# Fitting a nanobody to a helix on a Prevotellaceae exonuclease

A phenylalanine projects from a helix of the target, an exonuclease from Prevotellaceae, offering an aromatic ring one turn away from a charged aspartate. The binder placed against this patch is a nanobody, a single antibody domain with loops CDR1, CDR2 and CDR3. All structures and binding changes here are computed predictions, not measurements.

Target sequence: MSSFQKYLFFDTETTGIPQNYKAPCTDINNWPRLIQLGWLLTDAEGQILSEGNHIVRPEGFEIPKAASDVHGITTEIALAEGQSLLDVIFAFGTDLNRSDCVVGHNLDYDLHVLGAEYVRLGYDSRIMFARPTLCTMQATIDYCNIPGAYGPKWPKLMELYTKLFGKGFDGAHDAMADIVATKECFFELLRRGIVRLQ

Starting nanobody: QVQLVESGGGLVQPGGRLRLSCAASGFTLPIGAMQWYRQSPGTERELVAAIYFSGGLTDYGDSVKGRFTISRDNAKTTVYLEMNSLKPEDTATYYCSAWSGFVQYWGRGTQVTVSS

Co-folded model of the target and the binder:
């Protein structure tokens, strides 16, 4: 049983994909820009203690159509409705600082996207990697056991969710719906003993 | 040296109002967030309100929404908490906090007591 008392779940929408998934956060030209940040802070029982969901105003760049086709946030929407990056980062940092463990589906990508934004603001990205983490995607490759060209594929969130609960969840690809689904998967995986924390 | 100095606490009757102030000084990096926390004996310190760098984003604890308002002076060095419709449950030590360079700084606290 984990001794962790508070879990932070987060997910990002961005301008695209990196050129190199193995690059450090300090290679800021490699990593896409943050467009939306969503998070939940929970206790050990999964009760929500705090949350955020903010579109980030794009300063000095535009959101490519390929990205907005996926997440629905155009440059015009983000300029009209977005909060400053600095405000969103500090709001997130308040809950990150309260957490014992960070959880996400394909988490390493989101950690690097956000870490690169810390670097662009002149801050130390190591804060993003200071806590224990669990990636629900990586932790469940063998559990999901979905055939792929080079062994079991990396499961999509909906595939993991459906395997655990026998049904899909509403609002897939909505930032908060995906984070809530990730939270539900995580606590069920702990309950079944499929994943283990230190 | 960094300092956060709270003022404005005291004894007030239920339904009353108070205004807390917190003056920040000695910071060399920009203050990204200023916050009020509170703590009663035997409880965890809880977030009451936050105001972020631009002043356009604020957060409130569920138990104080609609009753408390956080604001900041134009120089961004003093944060205020306007507390209205005070209840005995609001009795606590109130702490000012500031984030600078992702280091969290704390004031010494000011006592608020809501009692008849």

Numbering runs sequentially along each chain rather than by an antibody scheme. Every swap is made in the incumbent, the best nanobody so far, and judged against it.

Initially, the binder's Tyr52, Trp99 and Phe102 gather around that target phenylalanine, Phe90. Binder Phe53 and Ser54 hydrogen-bond to the target's Asp87, while binder Gln35 and Gln104 bond to target Thr94 and Asn97, respectively. The nanobody's framework adds a salt bridge from Glu44 to target Lys6.

## The flanks of the helix

Trial 1 makes Phe102Tyr in CDR3, and predicted affinity decreases. The phenylalanine nestles among the target's Ile89, Phe90, Tyr118, Tyr123 and Ile127. Tyrosine keeps only Ile127 and meets target Asp124, while binder Ala33 gains contact with Phe90. A ring lengthened by a hydroxyl probably fits this largely hydrophobic patch less well. The starting design stays.

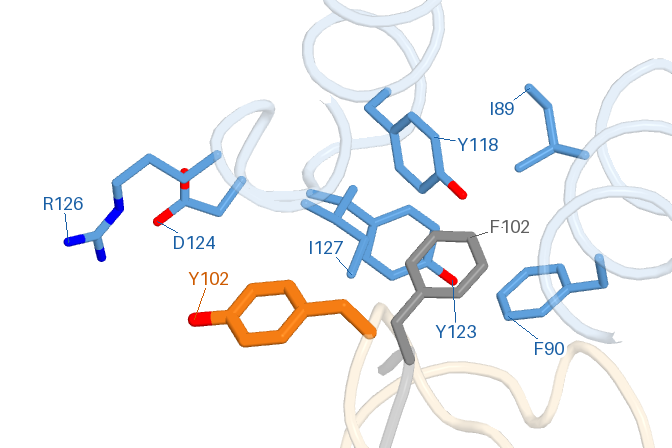
Phe102Tyr beside target Phe90, Tyr118, Tyr123 and Ile127, with the old side chain gray, the new one orange and target residues blue. In every panel, a dashed line is a polar contact in that particular model; some don't hold up in repeat predictions, and the text doesn't count them.

Trial 2, Leu57Gly in CDR2, is predicted to impair binding severely. Leucine lies against the target's His54 and Asp87, whereas the glycine variant cannot be placed reliably. Removing the side chain plausibly costs packing and loosens the loop, and the swap is dropped.

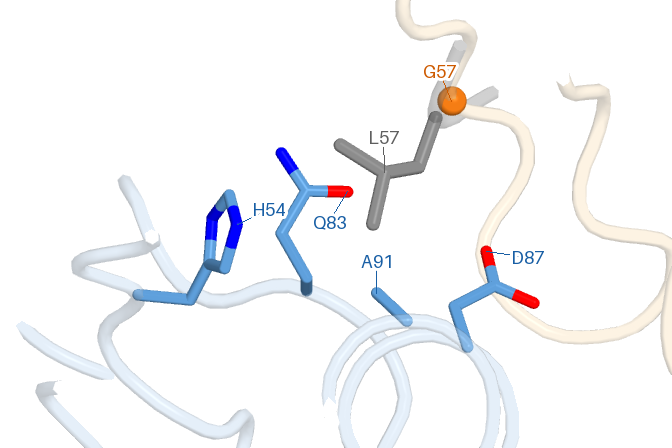
Leu57Gly, overlaid on the earlier pose, near target His54, Gln83 and Asp87.

Trial 3 combines Leu57Ile with Phe102Thr and ranks higher, becoming the incumbent. Isoleucine, branched closer to the backbone, keeps leucine's partners and adds target Gln83 and Val88. The compact threonine retains only target Tyr118 and Ile127, so a large ring at 102 is evidently dispensable here. Elsewhere, binder Ala33 meets target Phe90, and framework Leu47 settles against target Thr94 and Arg98. The nanobody may sit better overall, but neither swap can be credited alone.

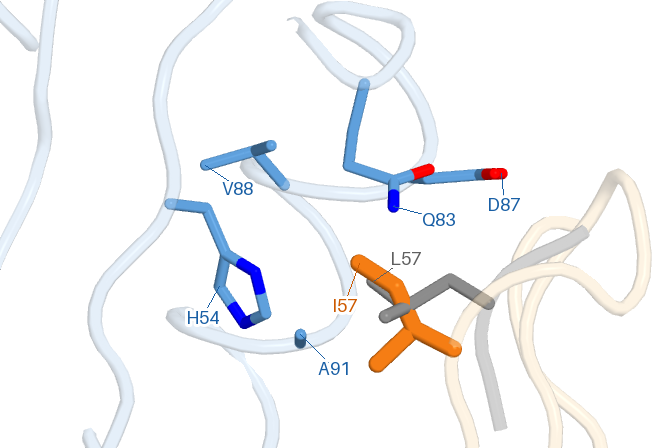
Leu57Ile among target His54, Gln83, Asp87 and Val88.

Trial 4 introduces Gly101Phe in CDR3, leaving predicted affinity about the same. Glycine only grazes target Phe90 and Tyr123; phenylalanine rests on Tyr123 and makes a backbone hydrogen bond to target Asn97. Binder Phe53, Gly56 and Trp99 also gain contacts, but the binder's Ala33 packing, Gln35 hydrogen bond and Glu44 salt bridge disappear. Gains and losses appear to cancel, and Gly101 is retained.

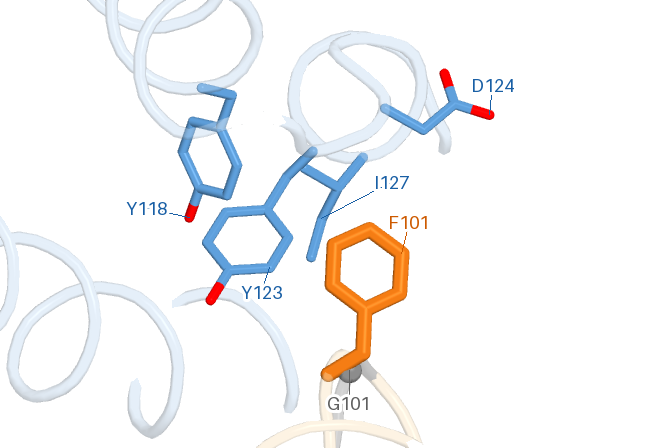
Gly101Phe near target Tyr118, Tyr123 and Ile127, with the old binder overlaid on the new pose.

## CDR2 beside the target's Asp87

With Ile57Asp, in trial 5, the modelled interaction gets much weaker. Isoleucine covers target His54, Gln83, Asp87 and Val88, but aspartate yields no dependable arrangement. It would replace hydrocarbon with a negative charge beside the already negative Asp87, a likely source of repulsion. Ile57 stays.

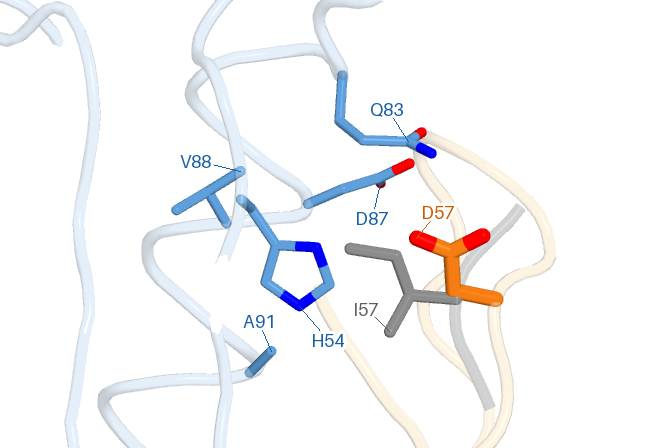
Ile57Asp, superimposed on the earlier pose, beside target His54, Asp87 and Val88.

Trial 6 makes Gly56Arg, one position earlier, and the design is predicted to bind more tightly. Both glycine and arginine merely brush the target's Gln83 and Asp87, so the contacts do not explain the gain. Longer-range attraction to Asp87 is one possibility, and a less flexible loop is another. Arg56 joins the incumbent.

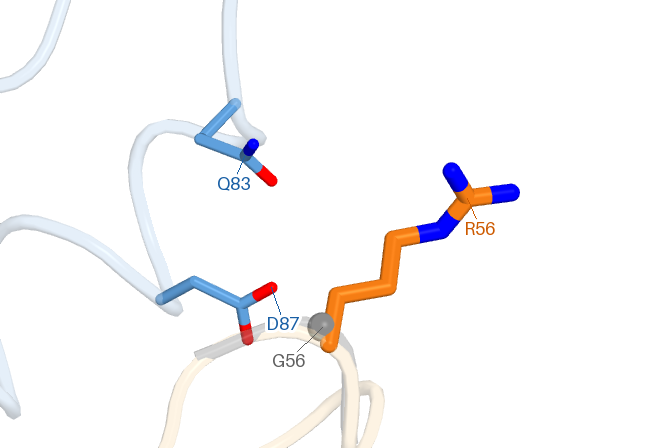
Gly56Arg with target Gln83 and Asp87.

## CDR1 facing the target's Phe90

Trial 7, Ala33Ile in CDR1, ranks far lower. Alanine's methyl group touches target Phe90, and with isoleucine no convincing complex emerges. More hydrophobic surface helps only where there is room for it, and this gap is probably too narrow for a branched side chain. The incumbent keeps Ala33.

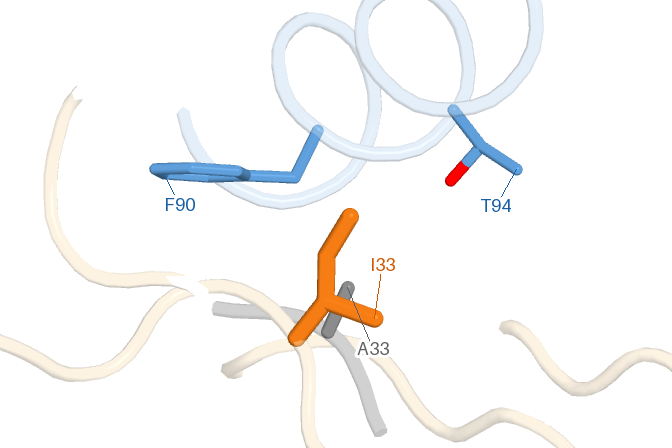
Ala33Ile opposite target Phe90 and Thr94.

Trial 8 pairs Gly32Pro in CDR1 with Tyr52Ile in CDR2, and predicted affinity decreases sharply. In the incumbent, Gly32 skims target Phe90, while Tyr52 lies across target Phe90, Ala91 and Thr94 and hydrogen-bonds to that threonine. The variant's placement is uncertain. Proline restricts the backbone, and isoleucine lacks both ring and hydroxyl; either could be responsible, and neither is kept.

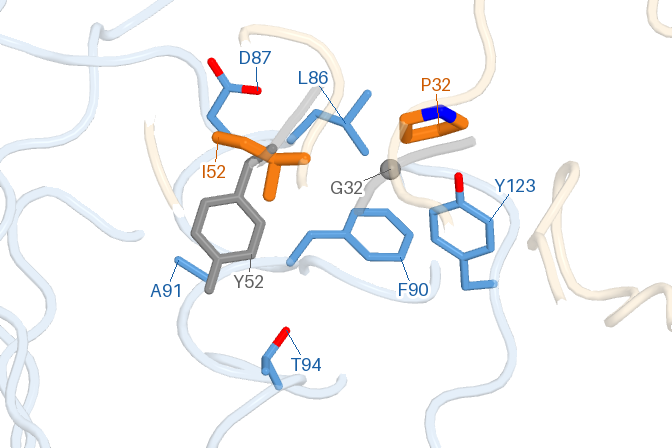
Gly32Pro and Tyr52Ile around target Phe90, Ala91 and Thr94.

Trial 9 tests Gly32Ile alone, and this design is predicted to bind far more weakly. Where glycine hardly reaches the target, isoleucine presses on its Leu86 and Phe90, and binder Gly101 and Thr102 gain contacts with target Tyr123. However, binder Ala33, Tyr52 and Trp99 lose their packing against target Phe90, Thr94 and Asn97, respectively. The added bulk seems to make local contacts by displacing its neighbours, and glycine stays.

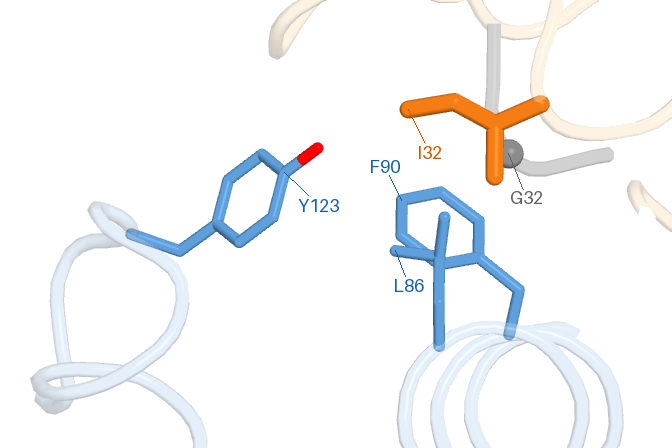
Gly32Ile next to target Leu86, Phe90 and Tyr123.

## The helix face around the target's Leu86 and Phe90

Trial 10 brings Phe53Ile in CDR2 together with Trp99Val in CDR3, and is predicted to improve binding. Ile53 preserves the backbone hydrogen bond to target Asp87 but gives up target Leu86. Val99 still touches target Phe90 but no longer Asn97, which also loses its hydrogen bond from binder Gln104. These losses do not explain an improvement. Smaller side chains might relieve crowding, though their separate effects are unknown. Both swaps carry forward.

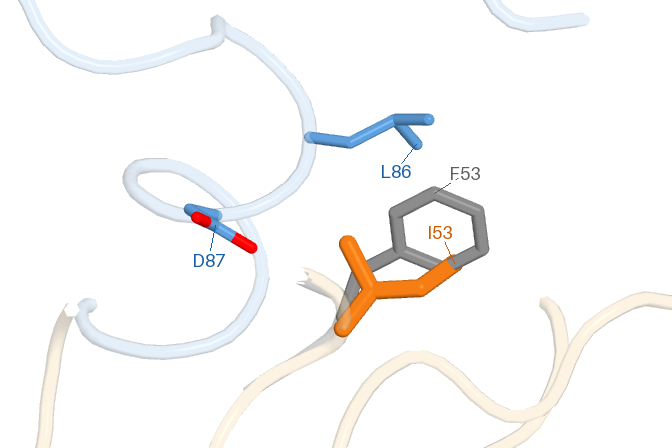
Phe53Ile alongside target Leu86 and Asp87.

After Ile53Val, in trial 11, the modelled interaction is essentially unchanged. Valine keeps the backbone bond to target Asp87 and picks up target Leu86, while binder Tyr52 loses its packing against Asp87. The bond persists with phenylalanine, isoleucine and valine, suggesting that it matters more than the Leu86 contact. Ile53 remains.

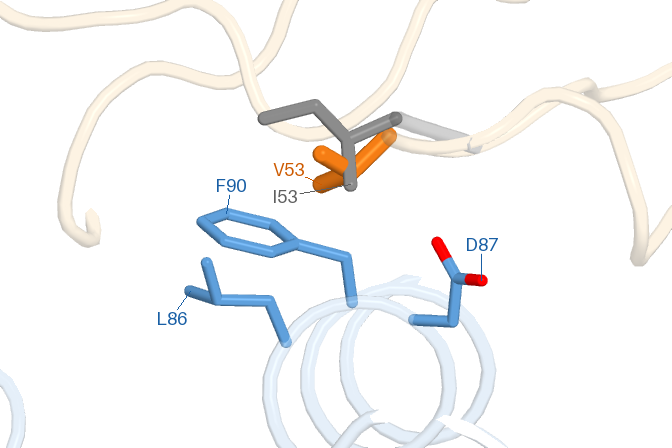
Ile53Val near target Leu86, Asp87 and Phe90.

Trial 12 makes Gly32Tyr in CDR1 and ranks much lower. Glycine's faint contact with target Phe90 gives way to a complex too uncertain to interpret. Aromatic rings can stack, but together with Gly32Ile this result suggests there is no space for one. The incumbent stands.

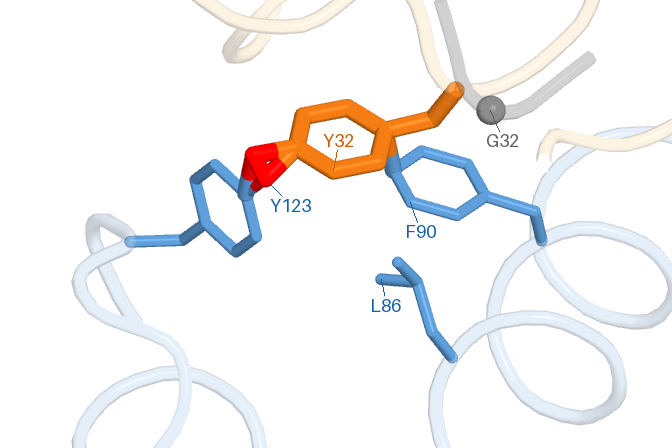
Gly32Tyr facing target Leu86, Phe90 and Tyr123.

## The loops along the rim

Trial 13 joins Gly32Leu in CDR1 to Ile57Val in CDR2, and the modelled interaction gets far weaker. The incumbent's Gly32 lies just within reach of target Phe90, and its Ile57 touches target His54, Gln83 and Asp87; the variant has no trustworthy placement. Crowding at 32 would fit the earlier trials, but shortening 57 may contribute too. Both swaps are discarded.

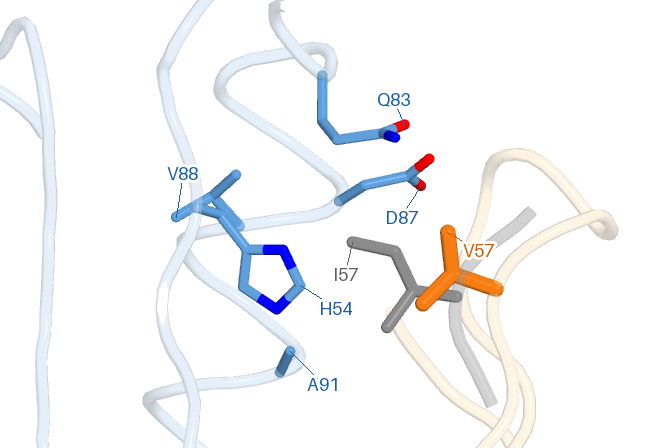
Ile57Val, laid over the earlier pose, with target His54, Gln83 and Asp87.

Trial 14, Ile57Met, ranks about level with the incumbent. Methionine reaches the same target residues, His54, Gln83 and Asp87, suggesting that a flexible hydrophobic chain of similar size can substitute. Binder Tyr52 loses packing against target Thr94, while binder Arg56 is no longer close to the like-charged target Arg57. These changes may offset each other, and isoleucine is kept.

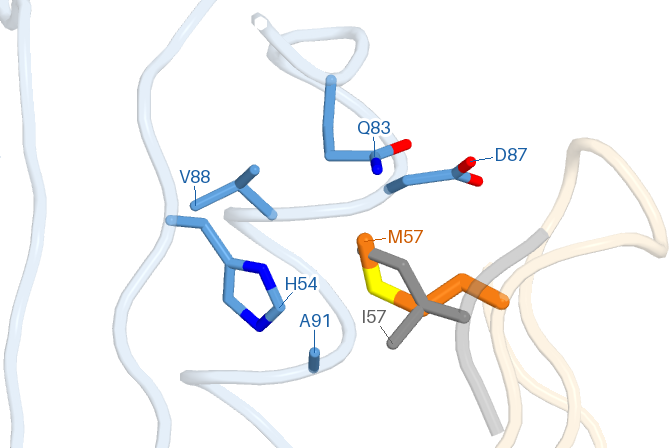
Ile57Met among target His54, Gln83, Asp87 and Val88.

In trial 15, Ser54Arg and Ile57Gly, both in CDR2, are predicted to impair binding greatly. Ser54 holds target Asp87 through backbone and side-chain hydrogen bonds, with Ile57 packed alongside. No reliable complex is found after the swaps. Arginine is unlikely to reproduce serine's short-range geometry, but glycine at 57 already fared badly alone, so arginine's share is unknown. Neither is adopted.

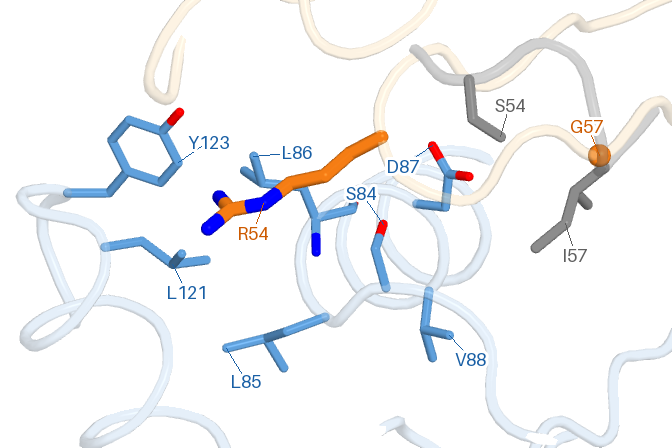
Ser54Arg and Ile57Gly, overlaid on the earlier pose, near target Leu86, Asp87 and Val88.

Trial 16 makes Ile53Tyr in CDR2 and Thr102Arg in CDR3, and predicted affinity decreases steeply. Ile53 supplies a backbone bond to target Asp87 and Thr102 sits against target Tyr118 and Ile127, but the variant's contacts cannot be assigned with confidence. A long, charged arginine may suit that patch poorly, or tyrosine may crowd CDR2. The incumbent is unchanged.

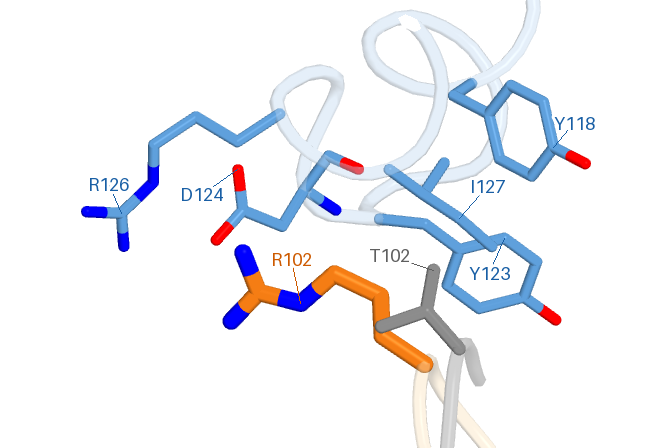
Thr102Arg, superimposed on the earlier pose, beside target Tyr118, Asp124, Arg126 and Ile127.

## The whole interface

The best design comes from trial 10 and carries Phe53Ile, Gly56Arg, Leu57Ile, Trp99Val and Phe102Thr. It ranks far higher than the start, and its interface is predicted with confidence.

Final nanobody: QVQLVESGGGLVQPGGRLRLSCAASGFTLPIGAMQWYRQSPGTERELVAAIYISGRITDYGDSVKGRFTISRDNAKTTVYLEMNSLKPEDTATYYCSAVSGTVQYWGRGTQVTVSS

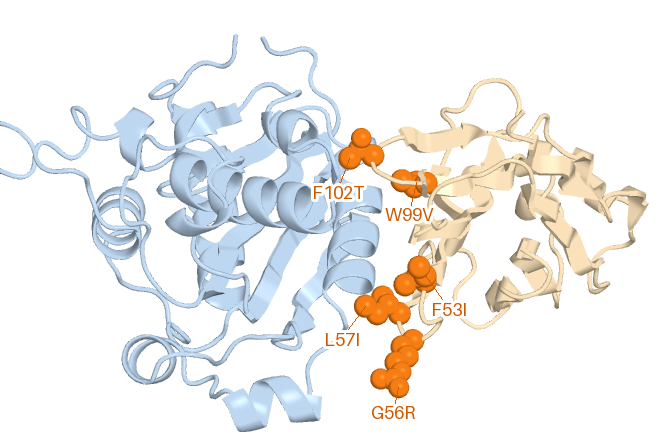
The final complex, with the target pale blue, the binder pale orange and side chains that differ from the start as orange spheres.

Around the target's Asp87, the predictions favor a binder that keeps the hydrogen bonds from Ser54 and the backbone bond at 53, where isoleucine and valine serve about equally. Binder position 57 needs a substantial hydrophobic side chain, such as isoleucine or methionine, and fares badly with glycine or aspartate. Arginine is preferred to glycine at 56, despite lying near target Arg57.

Around target Phe90, the predictions favor small CDR1 residues, Gly32 and Ala33. Binder Tyr52 spans the helix, supported by Gln35, Leu47 and the Glu44 salt bridge, although none of these was tested alone. Compact Val99 and Thr102 suit CDR3, each having arrived with a partner swap. The changes to avoid are tyrosine at 102 and, above all, bulk at 32 or 33 and the loss of hydrophobic packing at 57.